# A nanobody against an SH3b domain

Target, an SH3b domain-containing protein from Eubacteriales: MDENKKSLTGVVVNCMNLNVRKDPTQASRSLGIISSDAVVKVCDDESVSGFYKVKTGDGISGYCMSEFIKLC

Starting nanobody: QVQLVESGGGLVQAGGSLRLSCAASGSSISDYLVGWYRQAPGKQRELVAAINVLGSINYADSVKGRFTLSRDNAKNTVYLQMNSLKPEDTAVYYCNVDGSPGYWGQGTQVTVSS

In silico complex, binder last:
Amino acid sequence: MDENKKSLTGVVVNCMNLNVRKDPTQASRSLGIISSDAVVKVCDDESVSGFYKVKTGDGISGYCMSEFIKLC
Amino acid sequence: QVQLVESGGGLVQAGGSLRLSCAASGSSISDYLVGWYRQAPGKQRELVAAINVLGSINYADSVKGRFTLSRDNAKNTVYLQMNSLKPEDTAVYYCNVDGSPGYWGQGTQVTVSS
């Protein structure tokens, strides 16, 4: 995700806490939680329908439901 | 398939301490997001502290410096050490694995008298 690929910045919205999941499905295990207004790196080319691939400030790479991430 | 049993709640005077425990069975908690949430009467359930799969801990601002989350993987148990308790810490405290919806314990009441 830190290759010379275009990446975007996203902000957690519309929830107090957001799961960062291992796979792009709500049934997947949660790797961690991020709070409202948290800033994440979004890897657009690894995102799938309904989920953005993100990297959190504390180093978790995983998937967040796209409805709770506002791209900046 | 994860069962969670909380213990350690009770009545305590302001400035006092309590230690909450959450014993898990059915799966190893070291592979999951694990933490504590609380709900006071008339309020929404809020995050208190959670430890992620990398071992980093996220605390609510209202408890930083007073509460300490720890994990004992050999006992498959997480603990919340609550020091310098205040009346506004009064709530039912819930253990959670895997976030929401996730797995929840039954809750343990913590009451802090002034």
């Amino acid at each position: 995700m830190d290759e010379n690929k275009k990446s975007l910045t996203g902000v957690v919205v519309n929830c107090m806490n957001l799961n960062v999941r291992k796979d792009p499905t709500q049934a997947s295990r949660s790797l961690g939680i991020i709070s409202s207004d948290a800033v994440v790196k979004v890897c657009d080319d690894e995102s799938v329908s309904g989920f953005y691939k993100v990297k959190t400030g504390d180093g978790i790479s995983g998937y967040c439901m796209s409805e709770f991430i506002k791209l900046c | 398939q994860v069962q969670l049993v909380e213990s350690g709640g009770g009545l305590v005077q302001a400035g006092g301490s309590l230690r909450l425990s959450c014993a898990a069975s059915g799966s190893s908690i070291s592979d999951y997001l694990v933490g504590w949430y609380r709900q006071a009467p008339g309020k929404q359930r809020e995050l208190v502290a959670a430890i992620n799969v990398l071992g980093s801990i996220n605390y609510a601002d209202s408890v930083k410096g007073r509460f300490t989350l720890s994990r004992d993987n050999a006992k498959n148990t997480v603990y919340l050490q609550m020091n310098s308790l205040k009346p506004e810490d009064t709530a039912v405290y819930y253990c959670n694995v895997d976030g929401s919806p996730g797995y929840w314990g039954q809750g343990t009441q913590v009451t802090v008298s002034s």

The site centres on the target's stretch from Arg29 to Ser35, flanked by its Asn17, Asn19 and Arg21 and by its Asp58, Gly59 and Ile60. All three binding loops of the nanobody, CDR1 to CDR3, reach this surface. Numbering runs sequentially along each chain, not by an antibody scheme, and residues belong to the binder unless assigned to the target.

Every structure and outcome here is a prediction, with no measurement behind it. Each design is made from the best so far, the working design.

## The three loops at the target's surface

What does Asn58Asp + Ser100Val do to binding? It weakens predicted binding. Asn58 in CDR2 grazes target Ile33 and Ser35, and Ser100 in CDR3 makes backbone hydrogen bonds to target Asn19 and Arg21. The mutant cannot be placed reliably, so its contacts offer no explanation.

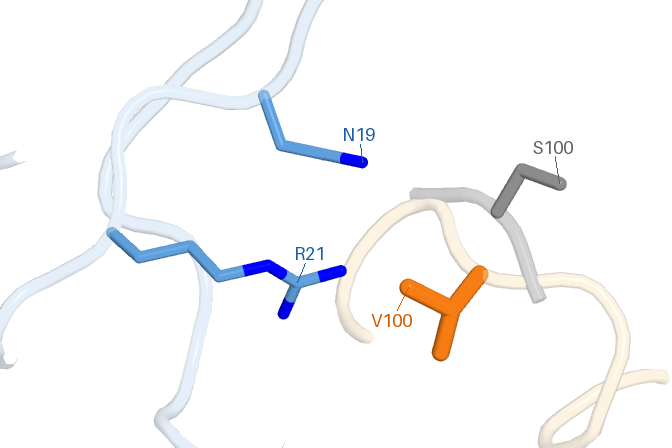
Ser100Val near target Asn19 and Arg21, with the old side chain gray, the new one orange and target residues blue. Throughout, dashed lines are the polar contacts of just the one model drawn; only those that persist from model to model count as bonds in the text.

Does Leu33Val + Asn52Thr + Leu54Phe gain or lose affinity? It is predicted to lose. Leu33 in CDR1 rests on target Ser30, Gly32 and Ile33. In CDR2, Asn52 hydrogen-bonds to target Asp58, and Leu54 lies against target Gly59 and Ile60. Reshaping all three leaves no convincing fit.

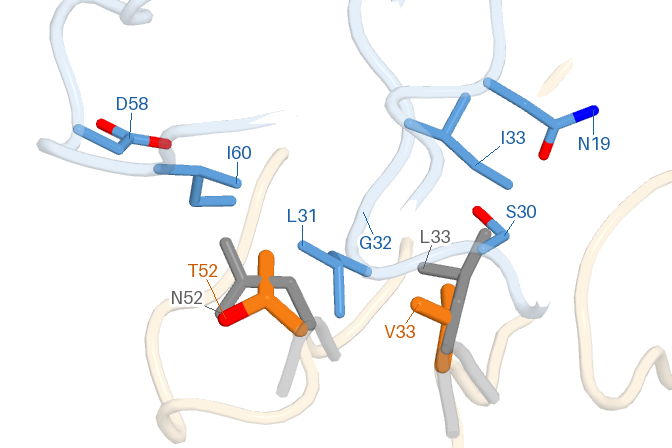
Leu33Val + Asn52Thr near target Ser30 to Ile33, Asp58 and Ile60.

Is Leu33Ser + Asn52Leu a stronger binder, a weaker one or no different? Weaker, as modelled, with no dependable pose. Serine offers little nonpolar surface, and leucine lacks the amide that bonds to target Asp58. Either loss could be responsible.

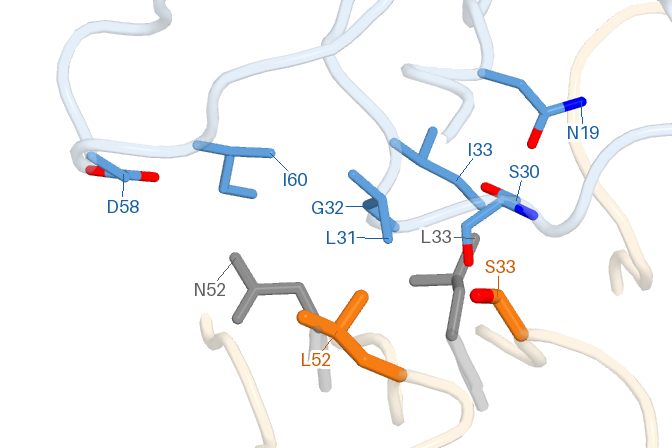
Leu33Ser + Asn52Leu near target Ser30 to Ile33, Asp58 and Ile60.

What happens with Asp98Ser + Gly99Leu in CDR3? Nothing notable; predicted binding holds steady. Ser98 gives up aspartate's hydrogen bond to the backbone of target Ser30, and Leu99 only brushes target Arg21. Ser100 loses its bond to target Asn19, but Leu33 gains a backbone bond to target Ser30, perhaps compensating. The starting sequence remains the working design.

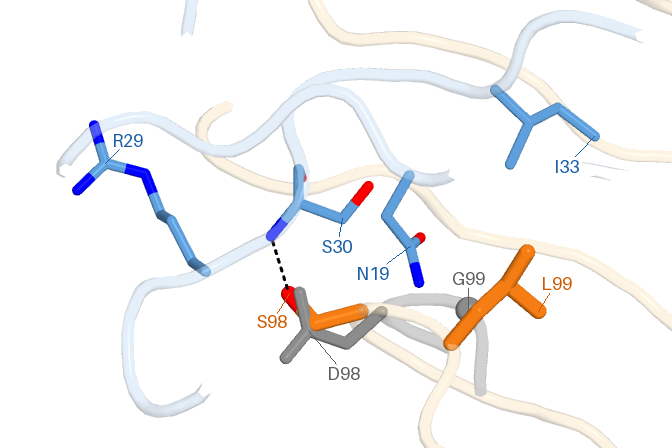
Asp98Ser + Gly99Leu near target Asn19, Arg29, Ser30 and Ile33.

Does affinity rise or fall with Asp31Phe + Ser100Gly? It is expected to fall. Asp31 in CDR1 makes a backbone hydrogen bond to target Arg29, and Ser100 also bonds through backbone. Such contacts need not depend on the side chain, so they do not explain why the pose becomes uncertain.

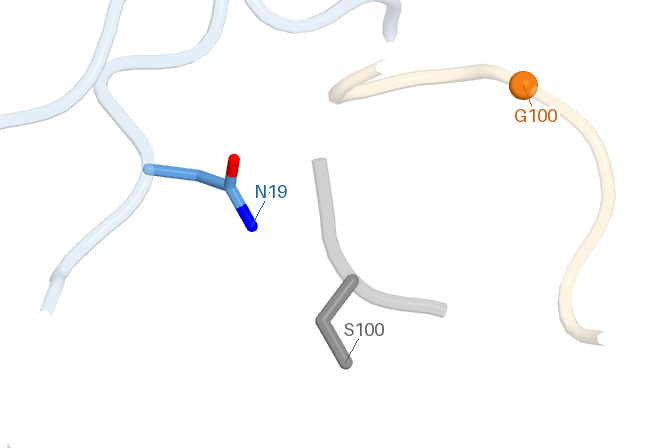
Ser100Gly near target Asn19, overlaid on the earlier pose.

## The target's Leu31 to Ser35 strand and its surroundings

Where does Leu33Arg + Asp98Ala belong: stronger, weaker or unchanged? Weaker, by prediction, and without a reliable fit. Arginine brings a long, charged side chain to a largely nonpolar contact, while alanine cannot supply aspartate's bond to target Ser30. Both plausibly hurt.

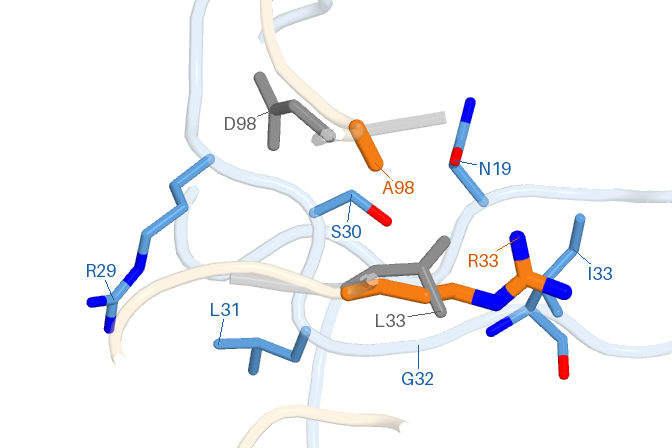
Leu33Arg + Asp98Ala near target Arg29 to Ile33, overlaid on the earlier pose.

How does Asp31Tyr + Val53Arg affect binding? It weakens computed binding. Val53 in CDR2 pairs backbone to backbone with target Leu31 and nestles against it. Arginine may disturb that close approach, though the mutant yields no trustworthy structure to check.

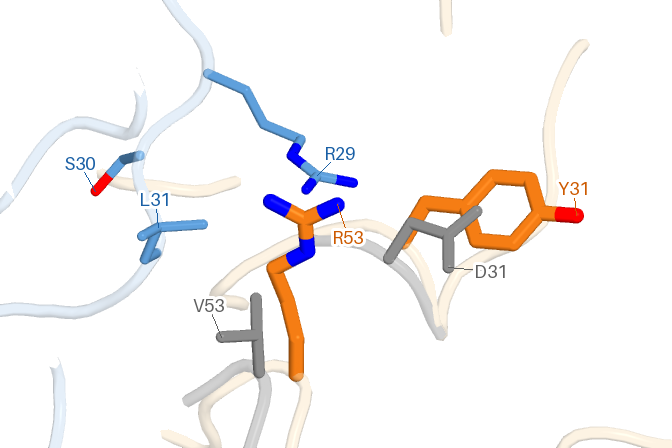
Asp31Tyr + Val53Arg near target Arg29 to Leu31, overlaid on the earlier pose.

Is Asn52Gly + Ile57Thr a gain or a loss? A predicted loss, with the pose unresolved. Ile57 has no lasting target contact, so suspicion falls on glycine, which removes the side chain that meets target Asp58 and Ile60.

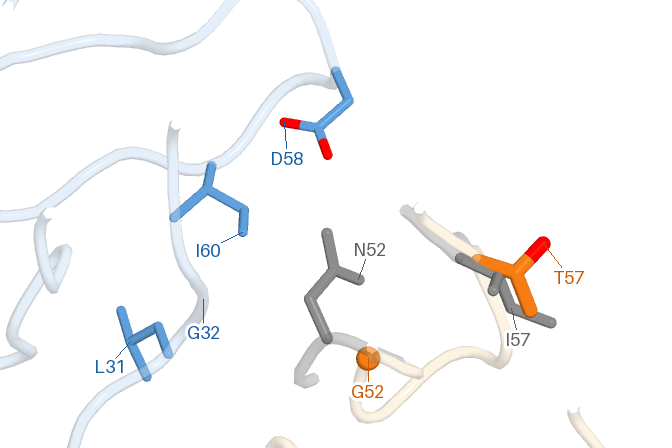
Asn52Gly + Ile57Thr near target Asp58 and Ile60, overlaid on the earlier pose.

Would you call Asp31Asn + Asn58Asp stronger, weaker or the same? The prediction is weaker. Both swaps preserve size, yet no clear pose survives. Aspartate at binder position 58 again accompanies a loss, possibly because its charge is unwelcome near target Ile33 and the target's own Asp58.

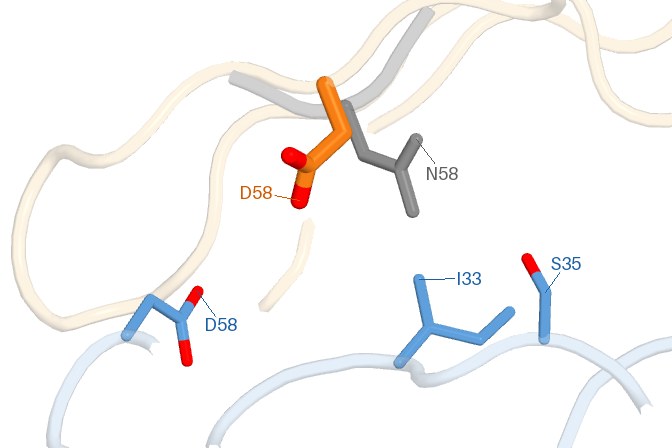
Asn58Asp near target Ile33, Ser35 and Asp58, overlaid on the earlier pose.

What does Leu33Lys + Asn52His do? It lowers predicted affinity, and the placement becomes doubtful. Lysine puts a charge where leucine covers the target strand, and histidine's ring may not reproduce asparagine's hydrogen-bond geometry.

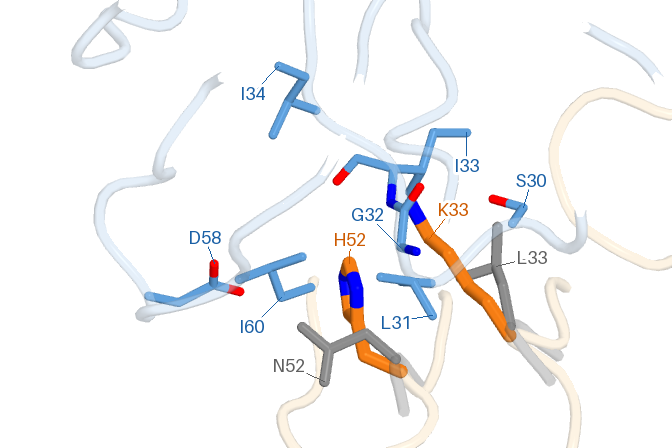
Leu33Lys + Asn52His near target Ser30 to Ile34, Asp58 and Ile60, overlaid on the earlier pose.

Does Leu33Ser + Leu54Asp gain or lose affinity? It loses in the model, which finds no settled fit. Both leucines give way to small polar residues, probably sacrificing packing against target Ile33 and Ile60.

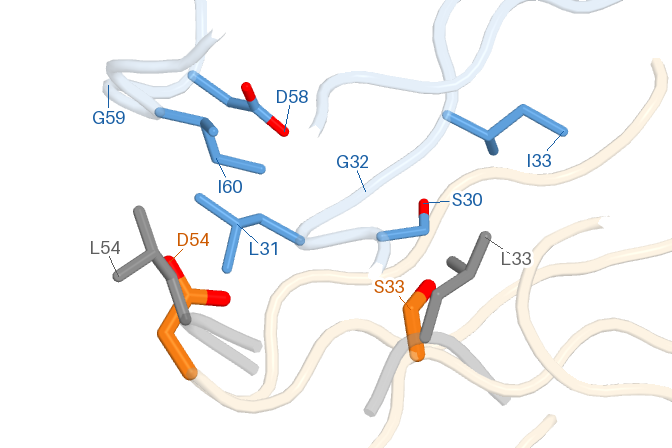
Leu33Ser + Leu54Asp near target Ser30 to Ile33 and Asp58 to Ile60, overlaid on the earlier pose.

Is Asp31Lys + Leu33His stronger, weaker or unchanged? Weaker, as computed, with no credible pose. Lysine may be repelled by target Arg29, and histidine is flatter and more polar than leucine. The starting sequence is still the working design.

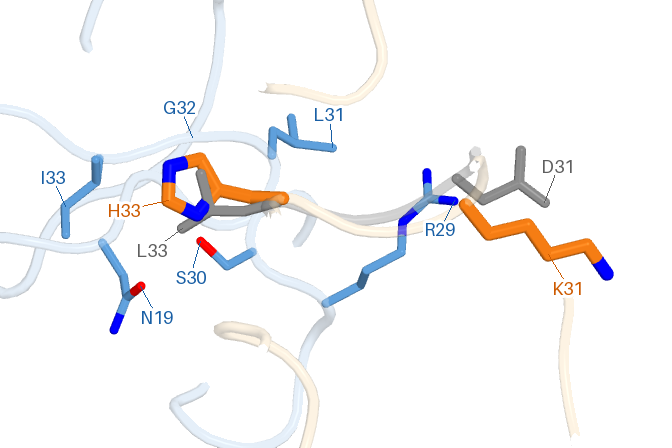
Asp31Lys + Leu33His near target Arg29 to Ile33, overlaid on the earlier pose.

## CDR3 and the contacts along the strand

What does Leu33Val + Gly99Tyr + Pro101Gly do to binding? It greatly strengthens predicted binding, and this becomes the working design. Val33 keeps a nonpolar contact, now with target Ser30, Leu31 and Ile33. Gly99 and Pro101 only skim the target, and neither replacement touches it consistently.

The gains lie elsewhere: framework Leu47 meets target Asn17, Ser56 meets target Asp58, and Asn58 hydrogen-bonds to target Ser35, although Ser100 loses its backbone bond to target Asn19. Trading rigid proline for flexible glycine may let the nanobody settle differently, but no single mutation can take the credit.

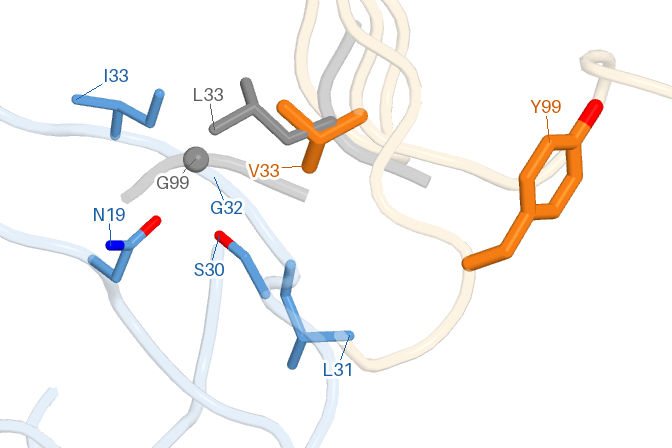
Leu33Val + Gly99Tyr near target Asn19 and Ser30 to Ile33.

Does Val33Leu + Asn58Ile gain or lose affinity? It is predicted to gain, and both mutations carry forward. The restored Leu33 covers target Ser30, Gly32 and Ile33 and pairs its backbone with that of target Ser30. Ile58 trades hydrogen bonds to target Ile33 and Ser35 for packing against that isoleucine, a natural hydrophobic partner. Meanwhile Asp98 gains a hydrogen bond to target Asn19 and a salt bridge with target Arg21, and Tyr99 settles against target Asn17.

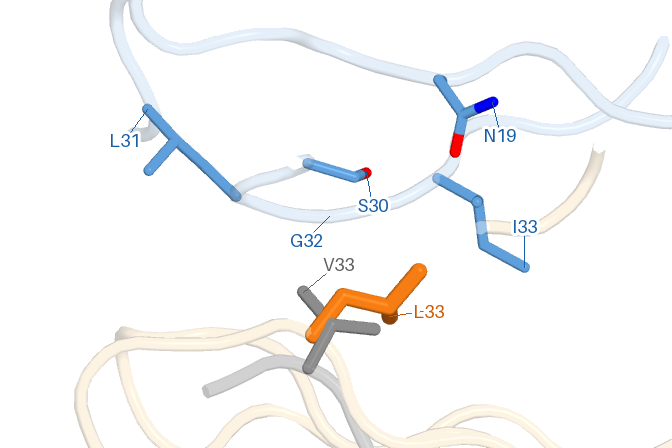
Val33Leu near target Asn19 and Ser30 to Ile33.

Where would you put Asp98Glu + Ser100Phe: stronger, weaker or unchanged? Far weaker, by prediction. Glu98 keeps the charge but exchanges the links to target Asn19 and Arg21 for a backbone bond with target Ser30. Phe100 loses serine's hydrogen bonds to target Asn19 and Arg21 and merely grazes target Ala27. Tyr99 also loses contacts, suggesting a disturbance across CDR3.

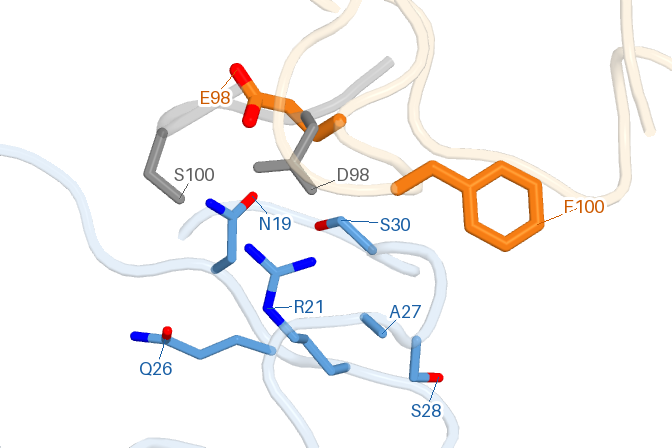
Asp98Glu + Ser100Phe near target Asn19, Arg21, Ala27 and Ser30.

How does Leu33Val + Asn52Ser change binding? It weakens it in the model. Val33 still lies along the strand, but the shorter Ser52 loses the bond to target Asp58 and scarcely reaches target Ile60, making it the likelier cause. Asp98 also lets go of target Asn19 and Arg21, and Tyr99 loses its packing against target Asn17.

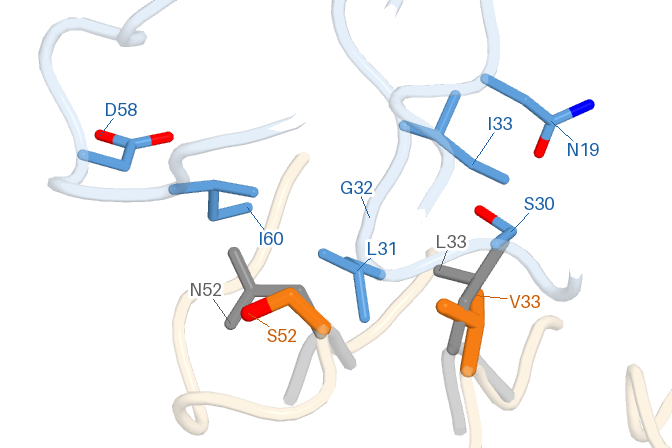
Leu33Val + Asn52Ser near target Ser30 to Ile33, Asp58 and Ile60.

Does affinity rise or fall with Asn52Phe + Asp98Phe + Tyr99Asn? Predicted affinity falls sharply, and no reliable pose remains. Phenylalanine can replace neither the hydrogen bond to target Asp58 nor the salt bridge with target Arg21. Asn99, in turn, lacks the ring that lies against target Asn17 and Ile33.

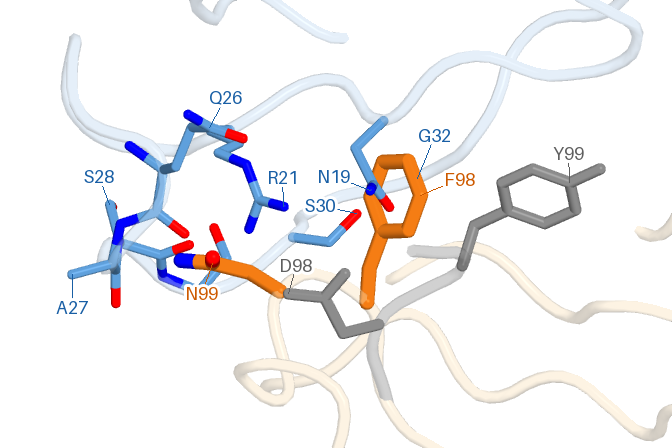
Asp98Phe + Tyr99Asn near target Asn19, Arg21 and Gln26 to Ser30, overlaid on the earlier pose.

Is Asp31Asn + Tyr99Lys stronger, weaker or no different? Stronger, as computed, and it becomes the working design. Asn31 only brushes target Arg29, losing the backbone bond, and Lys99 keeps none of tyrosine's steady contacts. Ile58 now reaches target Ile34, while Asp98 leaves target Asn19 and Arg21 to lie against target Arg29 and bond to the backbone of target Ser30. Leu33 loses its own backbone bond there. These mixed exchanges do not clearly explain the gain.

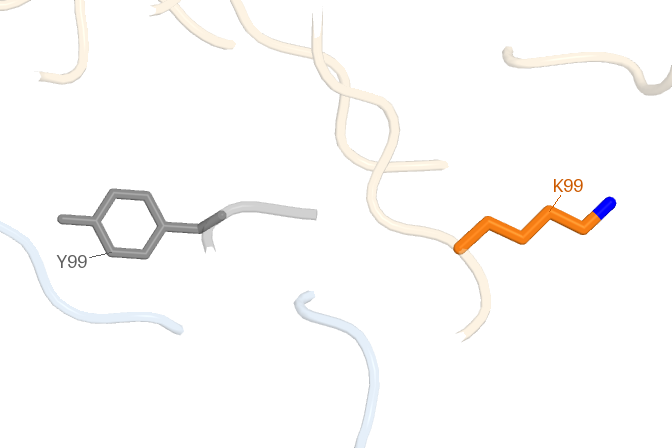
Tyr99Lys, with the old binder overlaid on the new pose and no target residue close enough to draw.

## The whole interface

That design is the best overall, carrying Asp31Asn + Asn58Ile + Gly99Lys + Pro101Gly relative to the start. It is predicted to bind far better, with moderate confidence in the modelled interface.

Final nanobody: QVQLVESGGGLVQAGGSLRLSCAASGSSISNYLVGWYRQAPGKQRELVAAINVLGSIIYADSVKGRFTLSRDNAKNTVYLQMNSLKPEDTAVYYCNVDKSGGYWGQGTQVTVSS

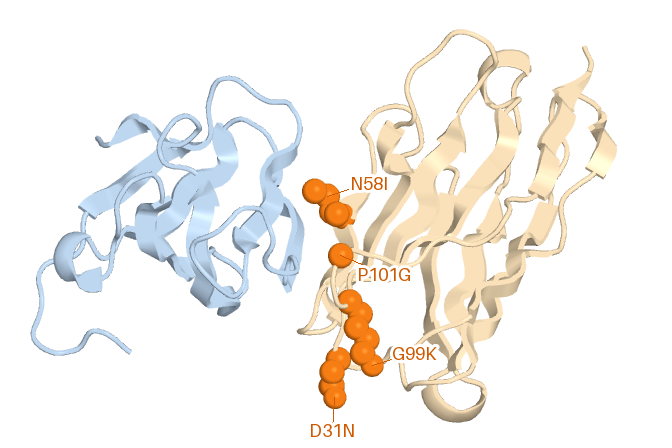
The final complex, target pale blue and binder pale orange, with side chains that differ from the start as orange spheres.

So what does this target want? The predictions favor aliphatic side chains along its strand: Leu33 over target Ser30, Gly32 and Ile33, Val53 paired with target Leu31, and Leu47 and Ile58 against target Ile33. Leu54 covers target Gly59 and Ile60, while Tyr32 rests on target Arg29 and Ser56 on target Asp58. Compact polar residues supply hydrogen bonds, Asn52 to target Asp58 and Asp98 to target Ser30. Positions 99 and 101 need no steady target contact.

The predictions disfavor polar or charged residues at 33, aspartate at 58, phenylalanine at 98 or 100, and every replacement tried for Asn52. Because the mutations always come in combination, each of these preferences remains an inference.